# Substitutions in a minibinder against a bacterial DUF2480 family protein

The binder covers a largely nonpolar helical face of a bacterial DUF2480 family protein, along with neighboring strands and polar flanking helices. All structures and binding changes described here come from computation, not laboratory measurement.

Target sequence: MKTIFLDDFLINGILKEKAFNEKVNKLNWDEFIDKRVLIKGCTNVPVPTWAYLIITARLSQKAKRIYFGEIKRPIEIYNREKSND

Starting binder, 94 residues: SPKDRVLKLLALLAAADKGDNPPLAATVLAQLRAEVKENPENIELIVDFLKELFARDFKKYGIDGDAEDSEELQEWVEEFADIFREAMESAVNQ

Each candidate adds binder substitutions to the current lead, initially the starting design, and is compared with it.

## A25Q and W76Y

Together, A25Q and W76Y are a predicted loss for binding. In helix 4, Tyr76 packs against target Glu17 and Lys18, where tryptophan only grazed Lys18. Gln25 remains peripheral, but elsewhere helix 2 loses contact with target Thr56, Ala57 and Asn84, which may outweigh that gain.

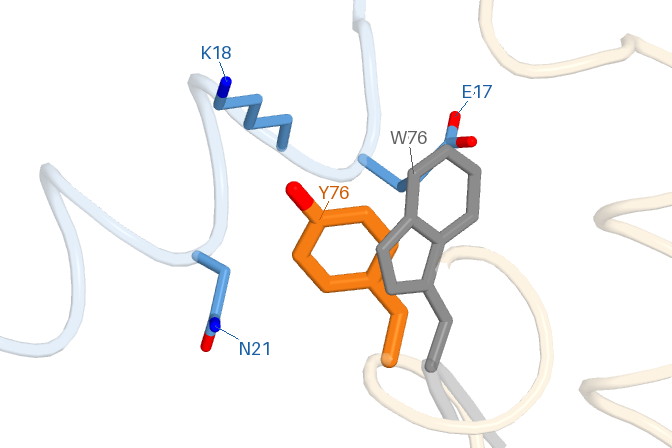
W76Y near target Glu17, Lys18 and Asn21, with the old side chain gray, the new one orange and target residues blue. Throughout, dashed lines are the polar contacts of just the one model drawn; the description keeps to bonds found in a majority of the models.

## P23L and W76F

P23L with W76F is expected to bind far better than the current lead. Pro23 in helix 2 reached only target Phe68, whereas leucine also covers Ile75 and Ile77, a plausible match for these nonpolar strand residues. Phe76 settles against target Lys18. Both substitutions carry forward, their separate contributions unresolved.

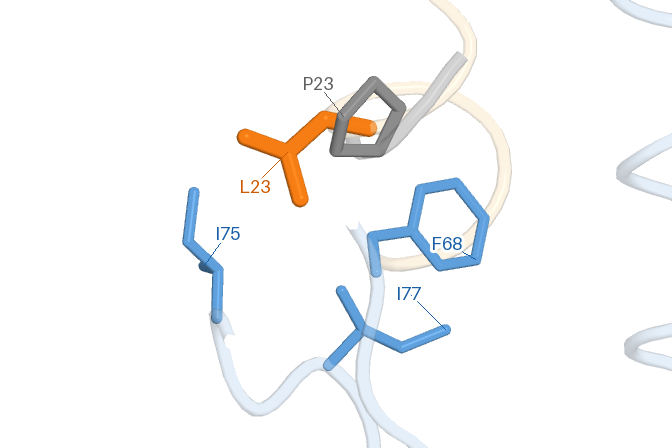
P23L beside target Phe68, Ile75 and Ile77.

## D17T, P22Q and F76E

Here D17T, P22Q and F76E sharply lower predicted binding. Thr17 rests on target Thr49, and Gln22 adds a hydrogen bond to the target's Val47 backbone. Glu76, however, gives up the ring's packing on target Lys18, and binder Asp64 loses its bond to that residue's backbone, possibly loosening this flank.

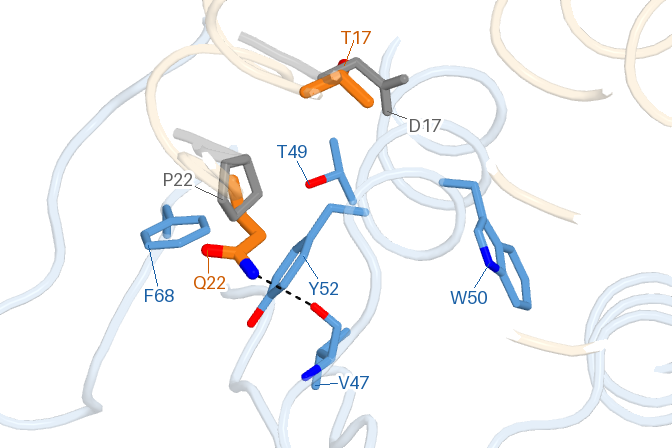
P22Q and D17T near target Val47, Thr49, Trp50, Tyr52 and Phe68.

## A87M

A87M counts as a setback for computed binding. Ala87 in helix 4 fits against target Ala57 and Gln61, while methionine keeps only Ala57. Binder Ala25 and Phe54 also lose target Leu53, suggesting that extra bulk pushes the helices apart.

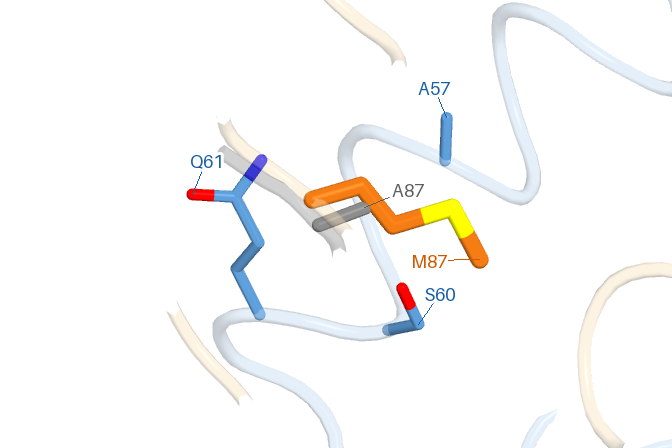
A87M beside target Ala57, Ser60 and Gln61.

## L13T

L13T leaves the candidate far inferior to the current lead in predicted binding. Leu13 in helix 1 packs on target Leu53, whereas the shorter, polar threonine merely brushes Thr49. Helix 2 also loses contacts with target Thr56 and Phe68, so the leucine probably helps seat the binder.

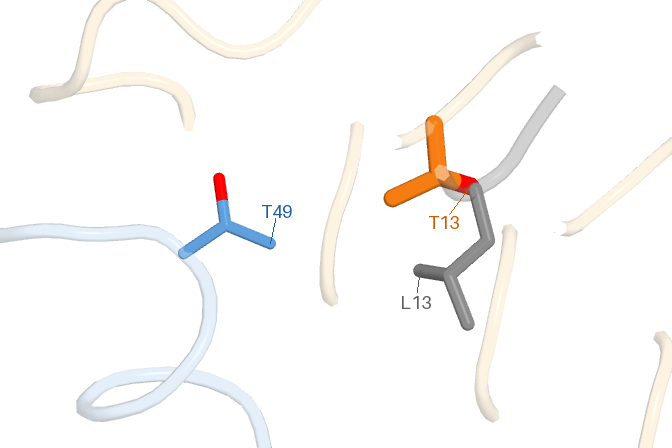
L13T near target Thr49, with the old binder laid onto the new pose.

## P22Q, R33D and Q94F

Combining P22Q, R33D and Q94F greatly reduces modelled binding. In the current lead, Pro22 packs on target Tyr52, Arg33 hydrogen-bonds to target Ser60 and Tyr78, and Gln94 also bonds to Tyr78. Losing those polar links may matter, but the candidate cannot be placed reliably, so its contacts are unknown.

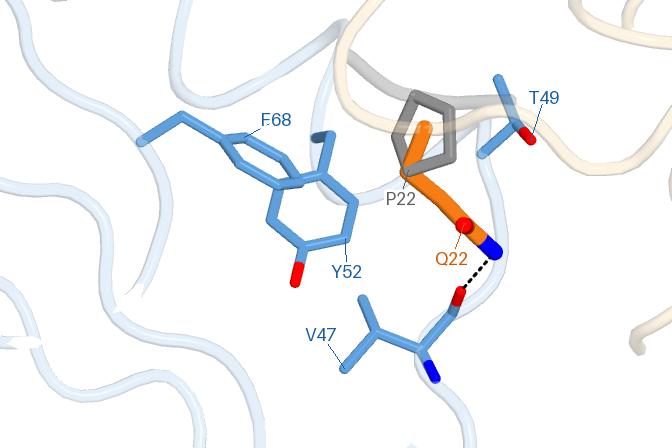
P22Q near target Val47, Thr49, Tyr52 and Phe68.

## D57M and D64H

D57M with D64H is a predicted step backward. Met57 in helix 3 reaches target Thr49, Trp50 and Leu53, where aspartate hardly touched Trp50. In the following loop, His64 keeps a backbone bond to target Glu17 but loses aspartate's bonds to the Glu17 and Lys18 backbone, perhaps the costlier change.

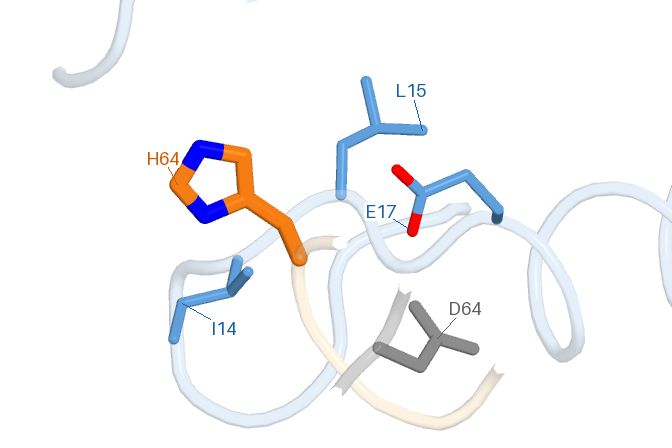
D64H near target Ile14, Leu15 and Glu17, with the old binder laid onto the new pose.

## L23A, T27K and F80K

With L23A, T27K and F80K, expected binding falls below that of the current lead. Ala23 retains target Phe68 but loses Ile75 and Ile77, although Lys27 now reaches Ile77. Lys80 hydrogen-bonds to target Asn21 yet brings a charge beside nonpolar Ile54, which phenylalanine presumably suits better.

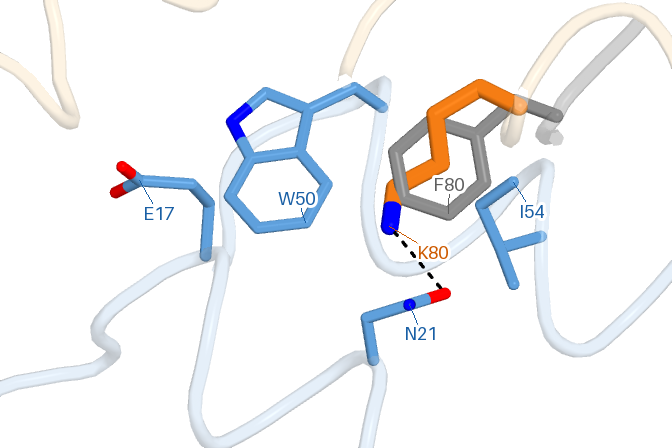
F80K among target Glu17, Asn21, Trp50 and Ile54.

## L12E, D64P and I83V

Here L12E, D64P and I83V lower computed binding considerably. Position 12 has no stable target contact in either form, and Val83 keeps target Arg58 while adding Ala57. Pro64, lacking both a carboxylate and a backbone NH, loses the hydrogen bonds to target Glu17 and Lys18, a likely contributor.

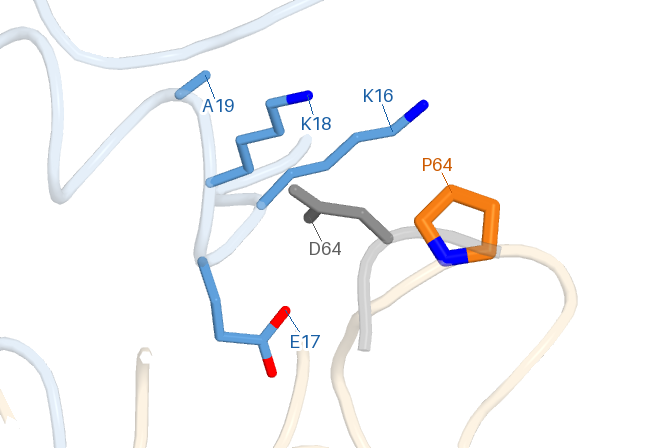
D64P beside target Lys16, Glu17, Lys18 and Ala19.

## Y61E, E75R and I83V

Y61E, E75R and I83V together are a predicted win for binding. Neither Glu61 nor Arg75 touches the target consistently, and Val83 packs on target Arg58 as isoleucine did. Binder Ile63 gains target Lys18, but the contacts offer little explanation. All three substitutions enter the current lead.

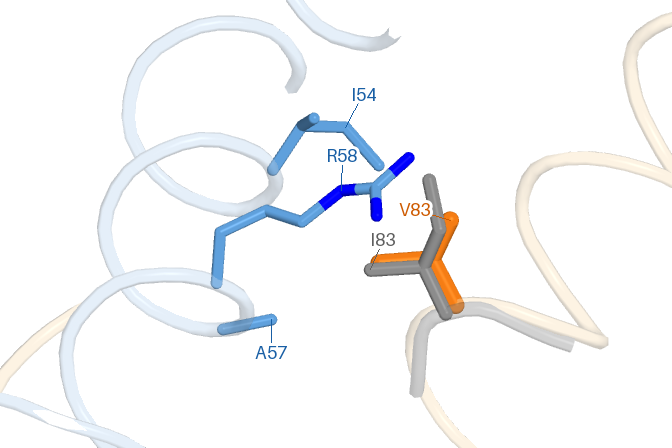
I83V beside target Ile54, Ala57 and Arg58.

## S90D

S90D is expected to bind less well than the current lead. Serine and aspartate both pack on target Gln61 from helix 4, while binder Asp17 and Phe54 lose target Thr49 and Leu53, respectively. The local contacts do not explain the decline.

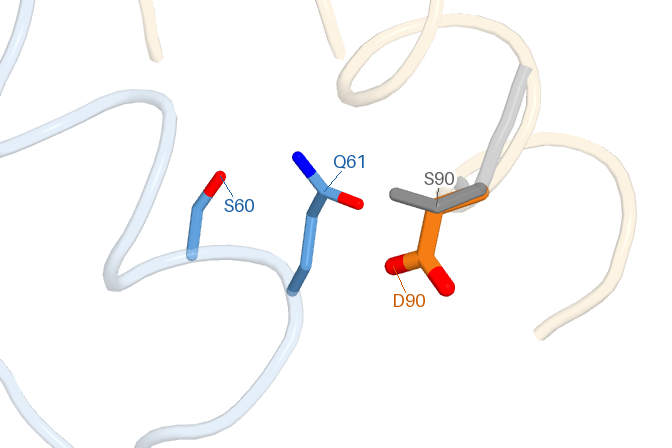
S90D beside target Ser60 and Gln61.

## A25T and D64K

A25T and D64K markedly weaken predicted binding. Thr25 preserves alanine's contact with target Leu53, but Lys64 disengages from target Lys16, Glu17 and Lys18. Although aspartate sat near the like-charged Glu17, its backbone-directed bonds seem more valuable than reversing that charge.

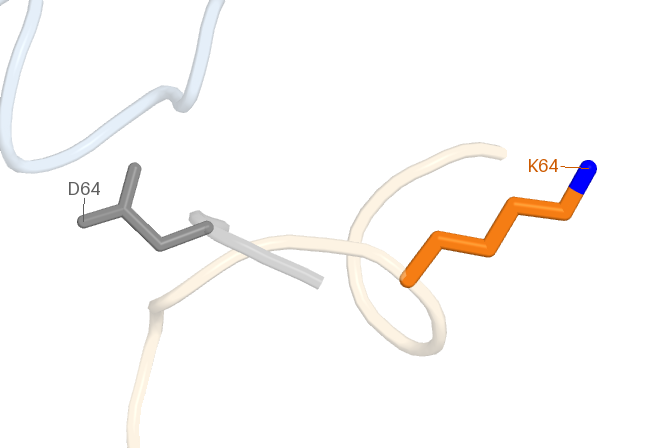
D64K, with the old binder laid onto the new pose and no target residue close enough to draw.

## Q94R

Q94R is a loss for modelled binding. The terminal glutamine hydrogen-bonds to target Tyr78 and the Ser60 backbone. Arginine trades these for the backbone of target Gln61 and approaches target Arg80, where repulsion is plausible.

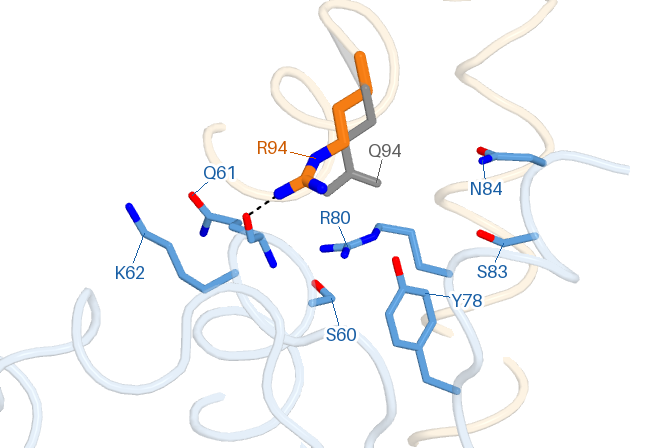
Q94R near target Ser60, Gln61, Tyr78 and Arg80.

## D17S, L29M and D64E

D17S, L29M and D64E put predicted binding far below that of the current lead. Ser17 largely releases target Thr49, and Met29 keeps target Leu53 and Ala57 but loses Thr56. Glu64 makes no lasting target contact despite retaining the charge, suggesting that aspartate's length matters.

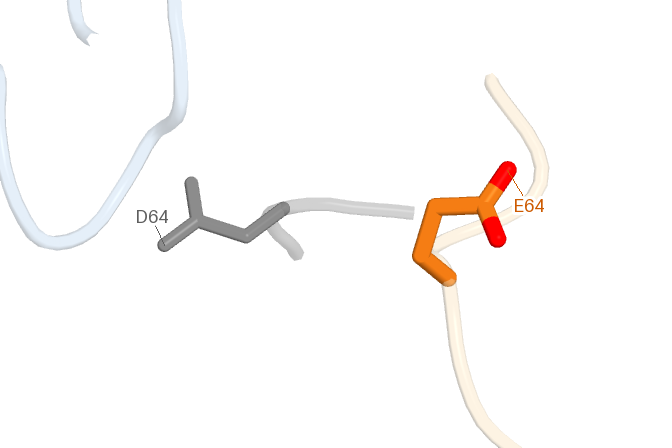
D64E, with the old binder laid onto the new pose and no target residue within drawing range.

## A25R, E79K and V83E

Here A25R, E79K and V83E cause a large drop in computed binding. They replace nonpolar residues lying on target Leu53 and Arg58, and a glutamate bonded to target Asn21. The charges may fit poorly, but no dependable binding arrangement emerges to show how.

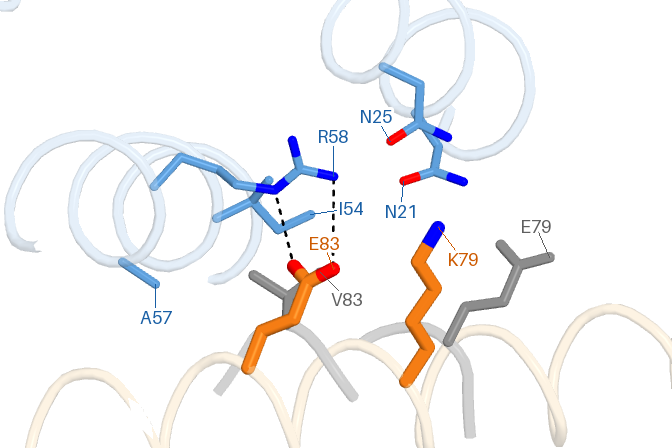
V83E and E79K near target Asn21, Asn25, Ile54, Ala57 and Arg58.

## V83K and E86A

V83K with E86A is a major predicted setback. Lys83 still packs on target Arg58, but places a positive charge beside it, probably an unfavorable pairing. Ala86 gives up only a faint contact with target Gln61.

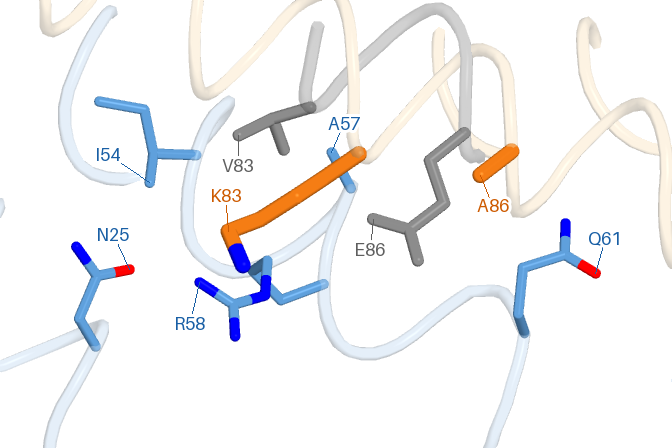
V83K and E86A near target Ile54, Ala57, Arg58 and Gln61.

## A26M

A26M makes the candidate superior to the current lead in predicted binding. Ala26 in helix 2 touches target Thr56 and Phe68, and methionine extends to Tyr52 and Ile77 as well. Its flexible, nonpolar chain appears to fill space between the target's helix and strands. The substitution carries forward.

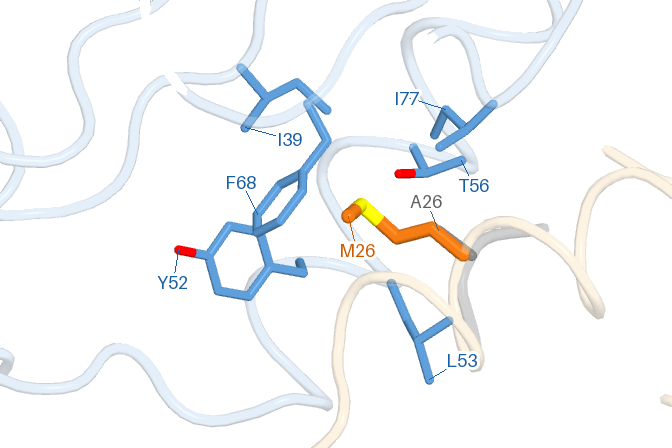
A26M among target Ile39, Tyr52, Leu53, Thr56, Phe68 and Ile77.

## A16L, A34H and G62A

Together, A16L, A34H and G62A lower expected binding. Leu16 stays marginal near target Thr49, while His34 gains a bond to the target's Ser83 backbone. Ala62 may restrict the loop more than glycine, as nearby Asp64 loses its packing on target Lys16 and its backbone bond to target Glu17.

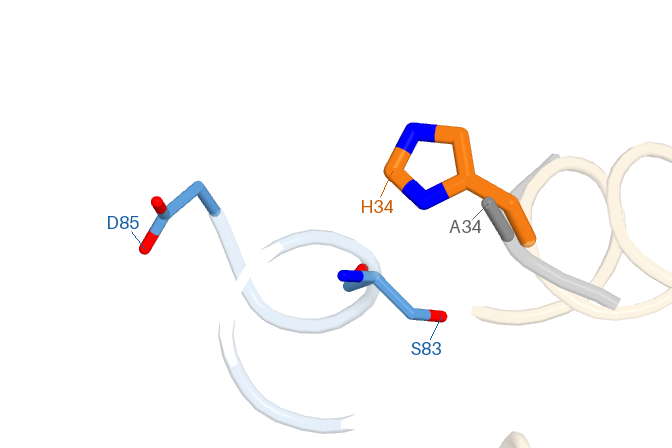
A34H near target Ser83 and Asp85.

## V28T

V28T is about neutral for predicted binding. Neither side chain at this helix 2 position engages the target consistently, which probably explains the tolerance. The current lead keeps valine.

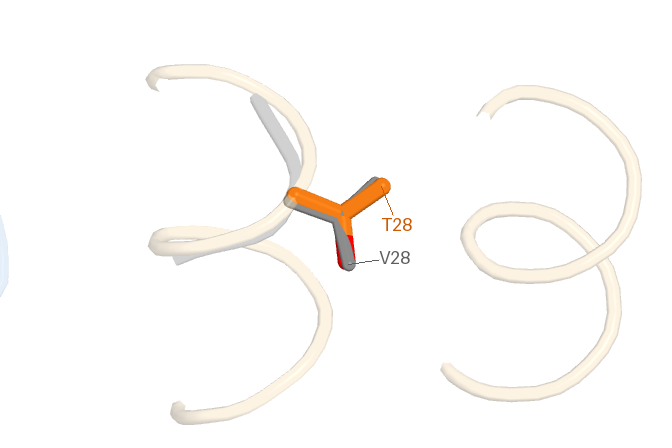
V28T, with no target residue near enough to draw.

## The resulting design and the target's preferences

The best design carries P23L, A26M, Y61E, E75R, W76F and I83V. It has a confidently modelled interface and is predicted to bind far better than the starting design.

Final binder: SPKDRVLKLLALLAAADKGDNPLLAMTVLAQLRAEVKENPENIELIVDFLKELFARDFKKEGIDGDAEDSEELQRFVEEFADVFREAMESAVNQ

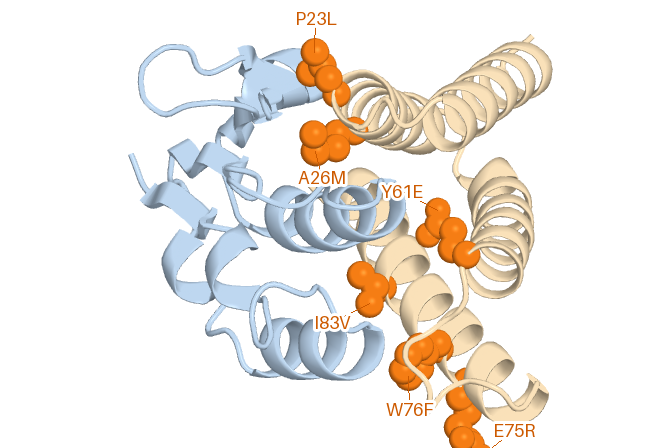
The final complex, with the target pale blue, the binder pale orange and side chains that differ from the start as orange spheres.

The predictions favor a nonpolar center, with binder Leu13, Leu29, Phe54, Phe58, Phe80 and Phe84 covering target Trp50, Leu53, Ile54 and Ala57. Binder Leu23 and Met26 extend this coverage to target Phe68, Ile75 and Ile77. Helix 4 appears best served by phenylalanine at 76, an uncharged branched residue at 83, and small, neutral residues at 87 and 90.

At the rim, the predictions favor binder Asp64 against the backbone around target Glu17, and Arg33 and Gln94 bonding to target Tyr78, although positions 33 and 64 were changed only alongside others. They argue against shortening Leu13 to threonine, adding bulk at 87, placing positive charges near target Arg58 or Arg80, and trading away established contacts for a new hydrogen bond.